The target was the glycerol-3-phosphate responsive antiterminator of a Clostridiaceae bacterium. Its site was mostly helical, with hydrophobic side chains set among polar and charged ones, and the binder was a nanobody.

Target sequence: MLNNEFMNQLNRSPVIFSMKDEQNFKRAVLSDYKILFFLFGDIATIADHISLAKQHGKIVFVHLDLINGMASHEAAVEFISKYTDADGVISTKPRLLRYAKKFDLLTILRIFMLDSMAFENGIYNIEHCEPDLVEILPGIATKSFALVREHCDLPLIAGGFIRNQKDMLDAISAGASAVSSTRFELHKVNKAIADSFDSKEEE

Starting nanobody: QLQLVESGGGLVQAGGSLRLSCTASGSAIYMGWFRQGPGKEREFVAYISVSGGDTYYADSVKGRFTISRDNAKNTLYLQMNSLKSEDTAVYYCAALSNYRGKLTFVWGKGTRVTVSS

Co-folded model of the target and the binder:
């Protein structure tokens, strides 16, 4: 469940780095990114990767559907909760996210806005699994954010095709609270934003 | 909350030039311009970073419009050259800022630009 500390970090570091492989992880853990998405992994190593990221002060989400050796099953949720230090989980499957709410895990429902049926299913799933956050793909389909906002007030994450600062600004201007991207160089945006929060002007 | 006040709009002949200004009540992380033409949705025109080093333009204005900012005056500019009738719109200043620990996207009230043939 969301709390003020997580939301403060999201506001200060709204570019989330999405890791697709081990090289991404090695760069990310030593970077100043604060929130990381594991979009890759293996049941044999994921707990150690998460532990290392947590040791570096990261907030970590794991995409349940993308971990090798894990079935798309409630047992995967229990494994992440009991045997890793993950802060939360990502899934397209409302059943898994409903189950994850029974544990101390943040939940992100991933929605693909491909057509009107996908939109209607997404809204139904939001209402019935009550995720903490919603990630909308593709992140450059910014008109869909207003449609989703008509049905919920949860923080929205724009994912997919966020390639540069303009794509990020477009998503935020359209109502996203954050973006997720595989483009490592976007950490510069987080620095600019964090510097604004550390400014003395509010004194 | 950050406040944005646009100025410099008006009537101008096609092919002419106009310079828009937007004064901000405080500092902003990113500033930009959007526009809304008659019967159209609001569309992106240009963004500029706080340092002024990163600029982004919509394809329809690239090469004709120049965005700039003066951080000492908290003022954003849009130099519009080679104006076309399609550029007729209400132009909105926009900014990404920090308001009480929350990242907030803020809009001005707009300034009207009319390009006559």
């Amino acid at each position: 469940m969301l709390n003020n500390e997580f939301m403060n970090q999201l506001n200060r570091s709204p570019v989330i780095f999405s890791m697709k492989d081990e090289q991404n992880f090695k760069r990310a853990v030593l970077s100043d990114y604060k929130i990381l998405f594991f979009l890759f992994g293996d049941i044999a190593t994921i707990a150690d990767h998460i532990s290392l990221a947590k040791q570096h002060g990261k907030i970590v989400f794991v995409h349940l559907d993308l971990i090798n050796g894990m079935a798309s099953h409630e047992a995967a949720v229990e494994f992440i909760s009991k045997y890793t230090d993950a802060d939360g989980v990502i899934s397209t499957k409302p059943r898994l996210l409903r189950y994850a709410k029974k544990f101390d895990l943040l939940t992100i429902l991933r929605i693909f806005m491909l057509d009107s049926m996908a939109f209607e299913n997404g809204i139904y799933n939001i209402e019935h699994c009550e995720p903490d956050l919603v990630e909308i793909l593709p992140g450059i389909a910014t008109k869909s954010f207003a449609l989703v906002r008509e049905h919920c007030d949860l923080p929205l994450i724009a994912g997919g095709f966020i390639r540069n600062q303009k794509d990020m600004l477009d998503a935020i201007s359209a109502g996203a609270s954050a973006v997720s991207s595989t483009r490592f160089e976007l950490h510069k945006v987080n620095k600019a934003i964090a510097d604004s929060f550390d400014s003395k002007e509010e004194e | 909350q950050l406040q944005l006040v646009e100025s410099g709009g008006g009537l101008v002949q096609a092919g002419g030039s106009l310079r828009l200004s937007c004064t901000a009540s405080g500092s902003a992380i990113y500033m930009g311009w959007f526009r809304q033409g008659p019967g159209k949705e609001r569309e992106f025109v240009a963004y500029i970073s706080v340092s002024g080093g990163d600029t982004y333009y919509a394809d329809s204005v690239k090469g004709r419009f120049t965005i700039s900012r003066d951080n000492a005056k908290n003022t954003l500019y849009l130099q519009m050259n080679s104006l076309k009738s399609e550029d007729t719109a209400v132009y909105y200043c926009a900014a990404l800022s920090n308001y009480r620990g929350k990242l907030t996207f803020v809009w001005g009230k707009g300034t009207r630009v009319t390009v006559s043939s």

Residues are numbered sequentially along each chain, not by an antibody scheme. All structures and binding changes came from a computational model that assessed predicted interfaces, and none was measured.

The first trial put arginine in place of the nanobody's Tyr47, which lay against the target's Lys166 and Leu169 and hydrogen-bonded to Asp170. Predicted affinity was about the same, and the starting design remained the current lead. The nanobody took a different pose, with arginine bonding to the target backbone at Ala176 and Ser177, so the result said little about arginine's fit in the original position.

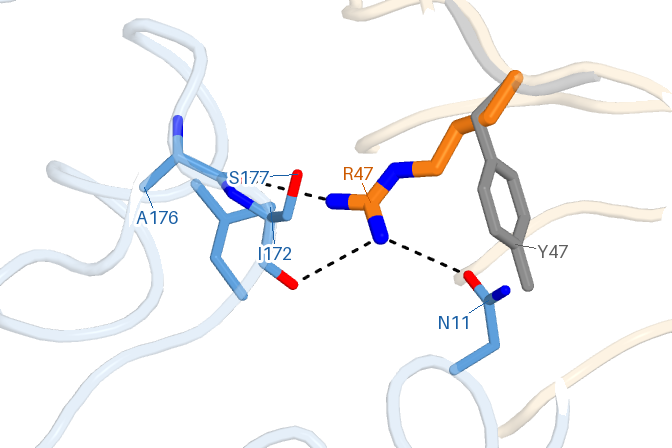
Arginine (orange) in place of Tyr47 (gray), with target Asn11, Ile172, Ala176 and Ser177 (blue) and the old binder laid onto the new pose. Dashes in these pictures mark polar contacts in a single prediction; the description keeps to bonds found in a majority of the models.

The second trial placed leucine at the binder's Ile29, which touched Ala192, Ile193 and Ser196 on a target helix. This was a better predicted binder and became the current lead. Leucine kept only the Ser196 contact, but the backbone of binder Gly101 gained a hydrogen bond to target Asn11, and binder Leu103 reached target Phe197. The benefit may have come from these adjustments elsewhere.

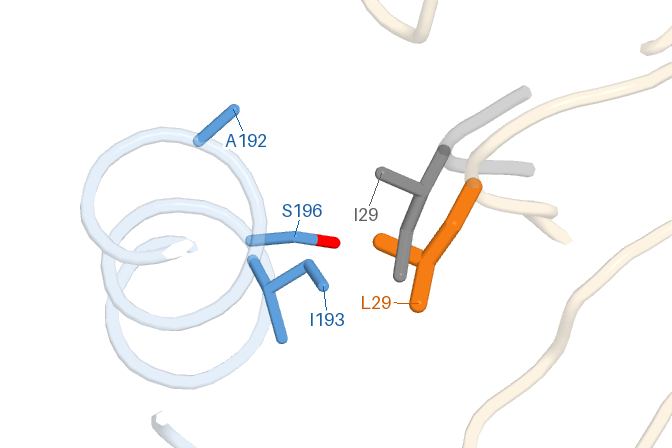
Leucine in place of Ile29, with target Ala192, Ile193 and Ser196.

Next came leucine in place of the binder's Tyr30, which hydrogen-bonded to target Gln165 and rested against it, Leu169 and Val189. Predicted affinity was far lower. The model could no longer place the nanobody reliably, perhaps because leucine offers neither a broad ring nor a hydroxyl for this partly polar, partly hydrophobic patch.

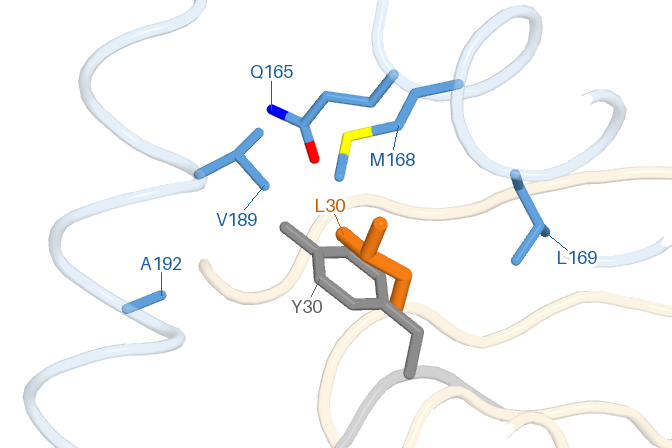
Leucine in place of Tyr30, with target Gln165, Met168, Leu169, Val189 and Ala192.

The fourth trial put tyrosine in place of the binder's Val50, which only grazed target Ala192. The two designs were comparable by the score, and valine stayed. Despite its size, tyrosine found no consistent partner on the target, suggesting that extra bulk here had little to offer.

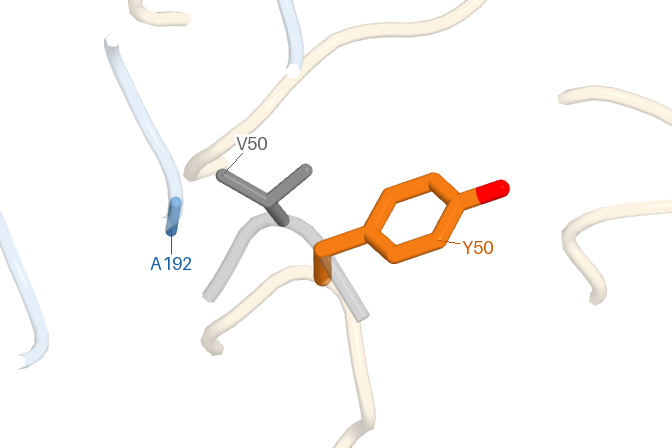
Tyrosine in place of Val50, with target Ala192.

Valine was then tried in place of the binder's Phe105, which sat against target Ser173. By the model, this variant was far less likely to bind. No dependable pose emerged, and a short, branched side chain probably could not cover the surface that the ring had reached.

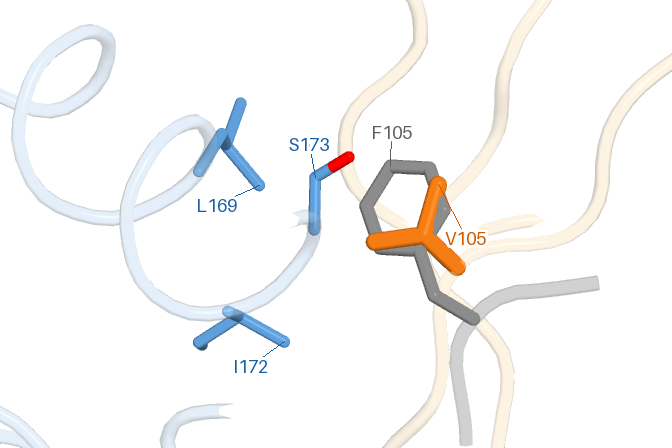
Valine in place of Phe105, with target Leu169, Ile172 and Ser173.

The sixth trial combined threonine in place of the binder's Asp54 with serine in place of its Tyr56. Both original residues hydrogen-bonded to target Gln165; the aspartate also formed a salt bridge with Lys188, while the tyrosine lay against Gln165 and Lys166. The pair was expected to reduce affinity greatly. The binding position became uncertain, plausibly because two partners of Gln165 changed at once, though their effects could not be separated.

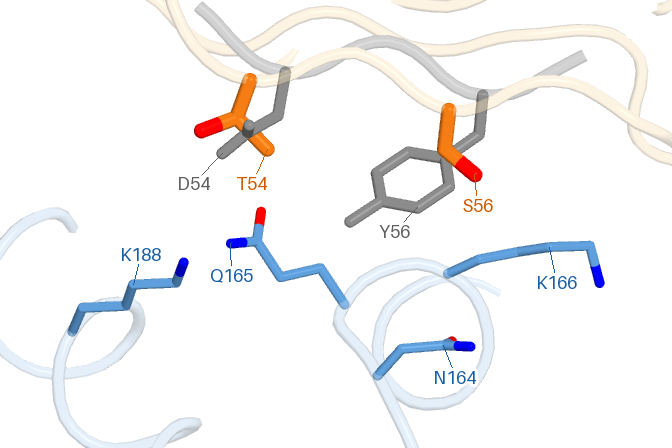
Threonine and serine in place of Asp54 and Tyr56, with target Asn164, Gln165, Lys166 and Lys188.

The seventh trial put serine in place of Asp54 alone, altering the binder's link to target Gln165 and Lys188. The result was a far poorer predicted binder, again without a reliable pose. Both variants with a neutral hydroxyl side chain here had fared badly, suggesting that the carboxylate's charge or hydrogen-bonding geometry mattered.

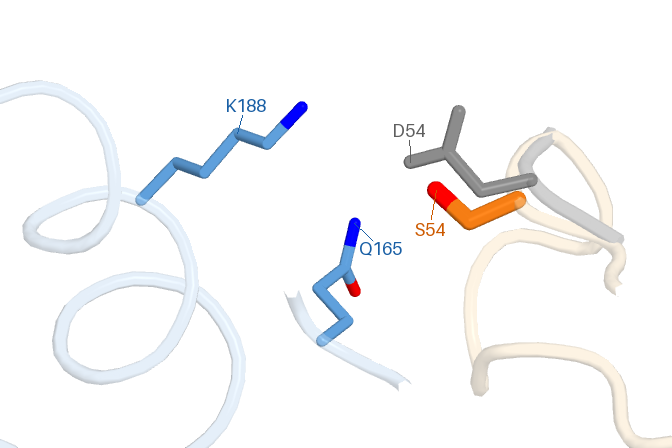
Serine in place of Asp54, laid onto the earlier design's pose, with target Gln165 and Lys188.

The eighth trial put asparagine in place of both Tyr47 and Lys102 of the binder. The tyrosine engaged target Lys166, Leu169 and Asp170, whereas the lysine only brushed Asn11. This design was far inferior by the score, and the model could not settle on a placement. Losing the tyrosine's broader contacts seemed the likelier cause, but this trial alone could not show that.

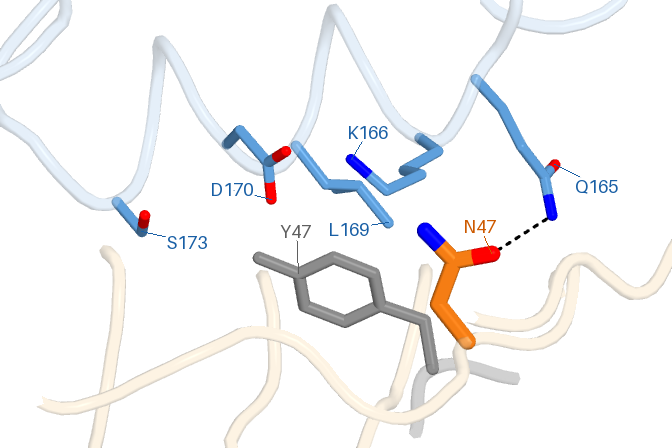
Asparagine in place of Tyr47, with target Gln165, Lys166, Leu169, Asp170 and Ser173.

In the ninth trial the binder received lysine in place of Ser51, which had no consistent target contact, and proline in place of Asn98, which touched target Phe197. Predicted affinity was higher, and both substitutions entered the current lead. Proline lay against target Ser196, Phe197 and Lys200, while lysine found no regular partner. Binder Leu29 reached target Ala192 and binder Tyr30 reached Met168, although the Asp54 salt bridge and some Leu103 packing were lost. Proline's nonpolar ring may have suited the helix surface while stiffening its own loop, but the gain belonged to the pair.

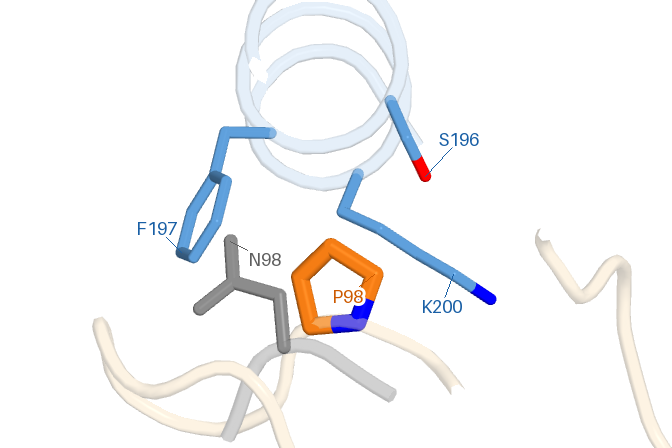
Proline in place of Asn98, with target Ser196, Phe197 and Lys200.

The tenth trial put threonine in place of the binder's Ser27, which skimmed target Lys200, and tyrosine in place of its Gly101, whose backbone bonded to target Asn11. The combination was expected to reduce affinity and was dropped. The backbone bond survived, but threonine made no lasting contact and binder Leu29 lost touch with target Ser196. Added bulk at either position may have shifted the loops.

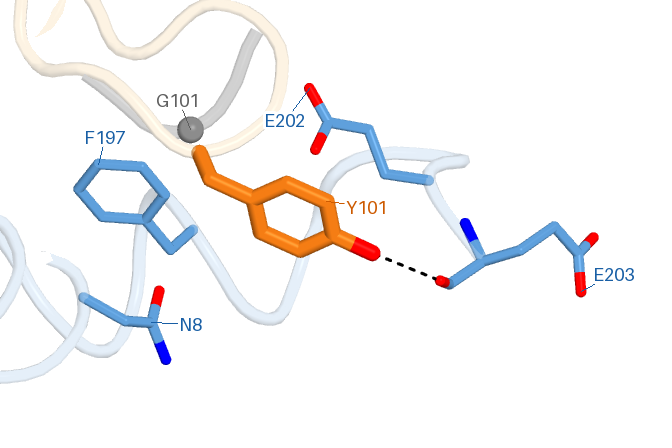
Tyrosine in place of Gly101, with target Asn8, Phe197, Glu202 and Glu203.

Glutamate was next tried in place of the binder's Ser27, at the fringe of target Lys200. Predicted affinity was essentially unchanged, and serine was retained. Glutamate also made only glancing contact with the lysine, so a nearby opposite charge was not enough to produce a salt bridge.

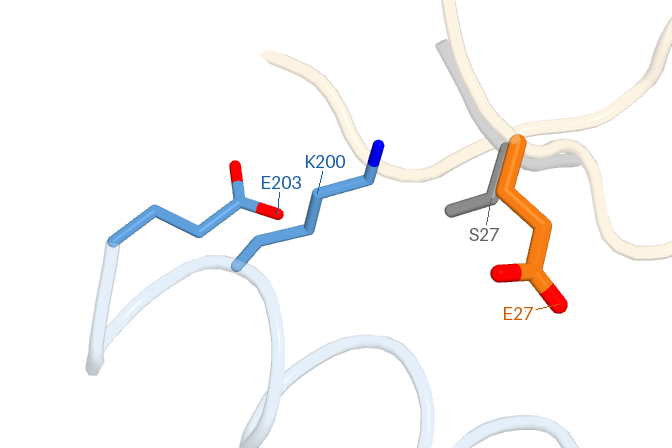
Glutamate in place of Ser27, with target Lys200 and Glu203.

The twelfth trial put asparagine in place of Tyr47 on its own, changing the binder residue that met target Lys166, Leu169 and Asp170. The variant was much less likely to bind, by the model. Asparagine still touched Leu169 but lost Lys166 and Asp170. It hydrogen-bonded to target Gln165, while binder Tyr30 and Asp54 lost their bonds to that residue. The short amide probably both gave up the tyrosine's reach and disturbed a neighboring polar network.

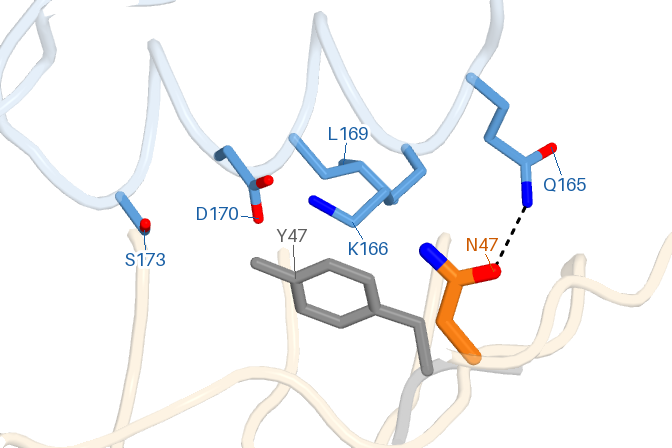
Asparagine in place of Tyr47, with target Gln165, Lys166, Leu169, Asp170 and Ser173.

The thirteenth trial restored two starting residues: isoleucine in place of Leu29, which by then touched target Ala192, Ile193 and Ser196, and asparagine in place of Pro98, which touched Ser196, Phe197 and Lys200. The design was about level by the score, so the current lead stood. Isoleucine kept leucine's partners, while asparagine kept only Phe197. A new salt bridge from binder Lys51 to target Asp195 may have helped offset the lost packing.

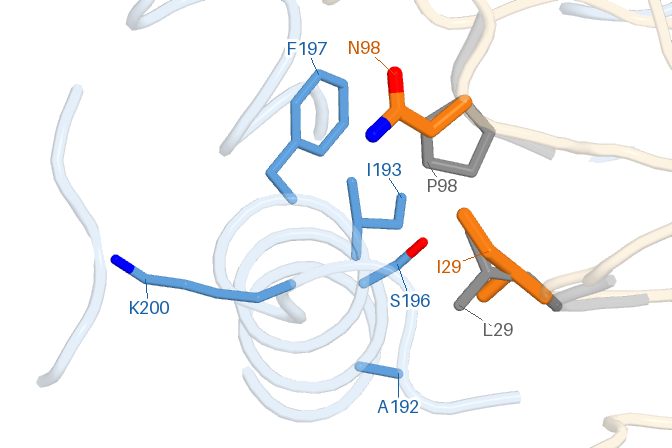
Isoleucine and asparagine in place of Leu29 and Pro98, with target Ala192, Ile193, Ser196, Phe197 and Lys200.

The fourteenth trial put glutamate in place of the binder's Gly26, which had no regular partner on the target. It was neither a better nor a poorer predicted binder and was not carried forward. Glutamate did form a salt bridge with target Lys200, but such pairs at an interface's edge may barely repay the cost of displacing water.

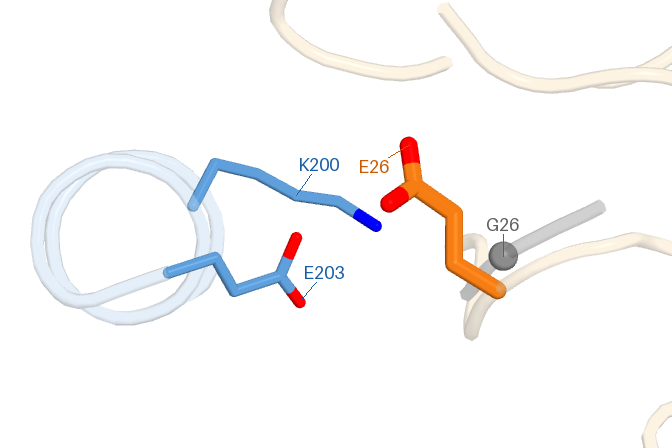
Glutamate in place of Gly26, with target Lys200 and Glu203.

Isoleucine in place of the binder's Leu29 was then tried alone, against target Ala192, Ile193 and Ser196. This substitution was expected to enhance affinity, and the variant became the current lead. Its direct partners were unchanged, but binder Tyr47 gained a bond to the backbone of target Asp170. Binder Leu103 touched target Pro14 and took over from Gly101 in bonding to Asn11. Since leucine had been favored earlier, the preferred shape at position 29 apparently depended on the substitutions made in between.

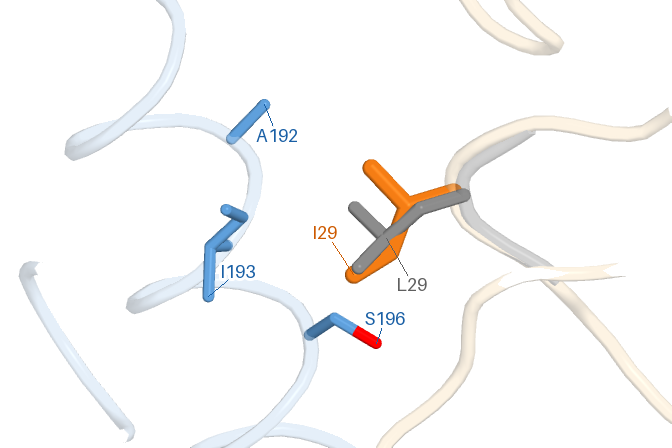
Isoleucine in place of Leu29, with target Ala192, Ile193 and Ser196.

The sixteenth trial put glutamine in place of the binder's Leu103, which nestled among target Pro14, Ile193 and Phe197 and bonded through its backbone to Asn11. Predicted affinity was much lower. Glutamine retained Ile193 and Phe197 and added a hydrogen bond to Ser196, but lost Pro14 and the Asn11 bond. The new bond probably could not compensate for putting a polar amide in a hydrophobic patch.

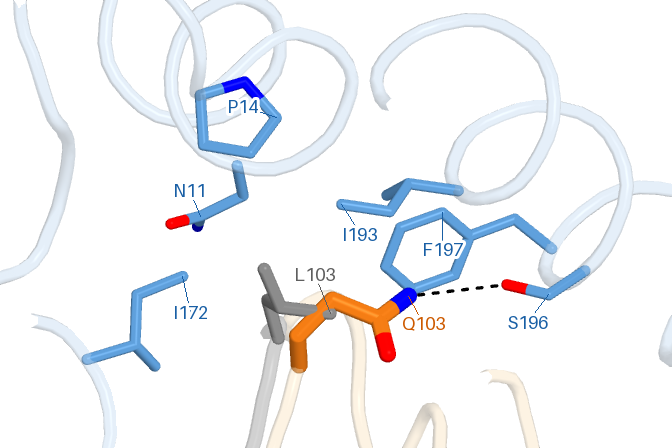
Glutamine in place of Leu103, with target Asn11, Pro14, Ile193, Ser196 and Phe197.

The seventeenth trial paired asparagine in place of the binder's Gly101, which lightly touched target Asn11 and Phe197, with tyrosine in place of its Phe105, which rested on Ser173. The result was far inferior by the score. Asparagine bonded to target Asn8 and Asn11, and tyrosine added contact with Ile172. However, binder Leu103 lost its Asn11 bond and Pro14 contact, and Tyr47 lost its bond to the target backbone. Those losses may have outweighed the gains, though neither substitution could be blamed alone.

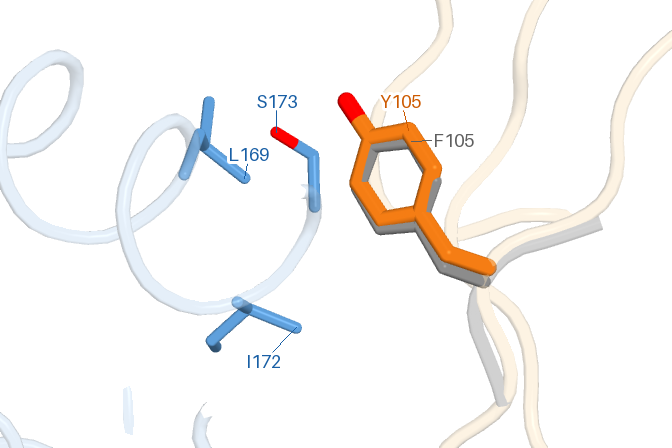
Tyrosine in place of Phe105, with target Leu169, Ile172 and Ser173.

The best design overall came from the fifteenth trial and was a far better predicted binder than the start, with a confidently modelled interface. It differed from the start only by lysine in place of Ser51 and proline in place of Asn98.

Final nanobody: QLQLVESGGGLVQAGGSLRLSCTASGSAIYMGWFRQGPGKEREFVAYISVKGGDTYYADSVKGRFTISRDNAKNTLYLQMNSLKSEDTAVYYCAALSPYRGKLTFVWGKGTRVTVSS

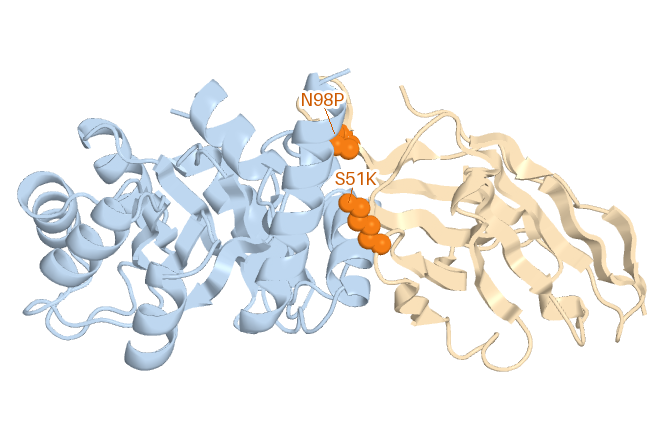
The final complex, with the target pale blue, the binder pale orange and the side chains that differ from the start as orange spheres.

The predictions favored a binder that met the target's helix from Gln165 to Ser173 with aromatic rings and well-placed polar groups. Binder Tyr30 and Asp54 bonded to target Gln165, Tyr47 spanned Lys166, Leu169 and Asp170, and Phe105 covered Ser173. Binder Tyr56 lay alongside but was never changed alone. On the target's Ala192 to Lys200 helix, the model preferred nonpolar binder side chains: leucine at 103, proline at 98 and, in that setting, isoleucine at 29. The thirteenth trial's design, which had Lys51 without Pro98, indirectly suggested that both retained substitutions contributed.

The predictions argued against smaller side chains at binder positions 30, 47 and 105, a neutral hydroxyl at 54 and a polar amide at 103. Larger residues at 101 appeared only in unfavorable pairs, while glutamate at 26 or 27 and tyrosine at 50 brought no predicted benefit. New hydrogen bonds were a poor trade when they came at the expense of this aromatic and hydrophobic packing.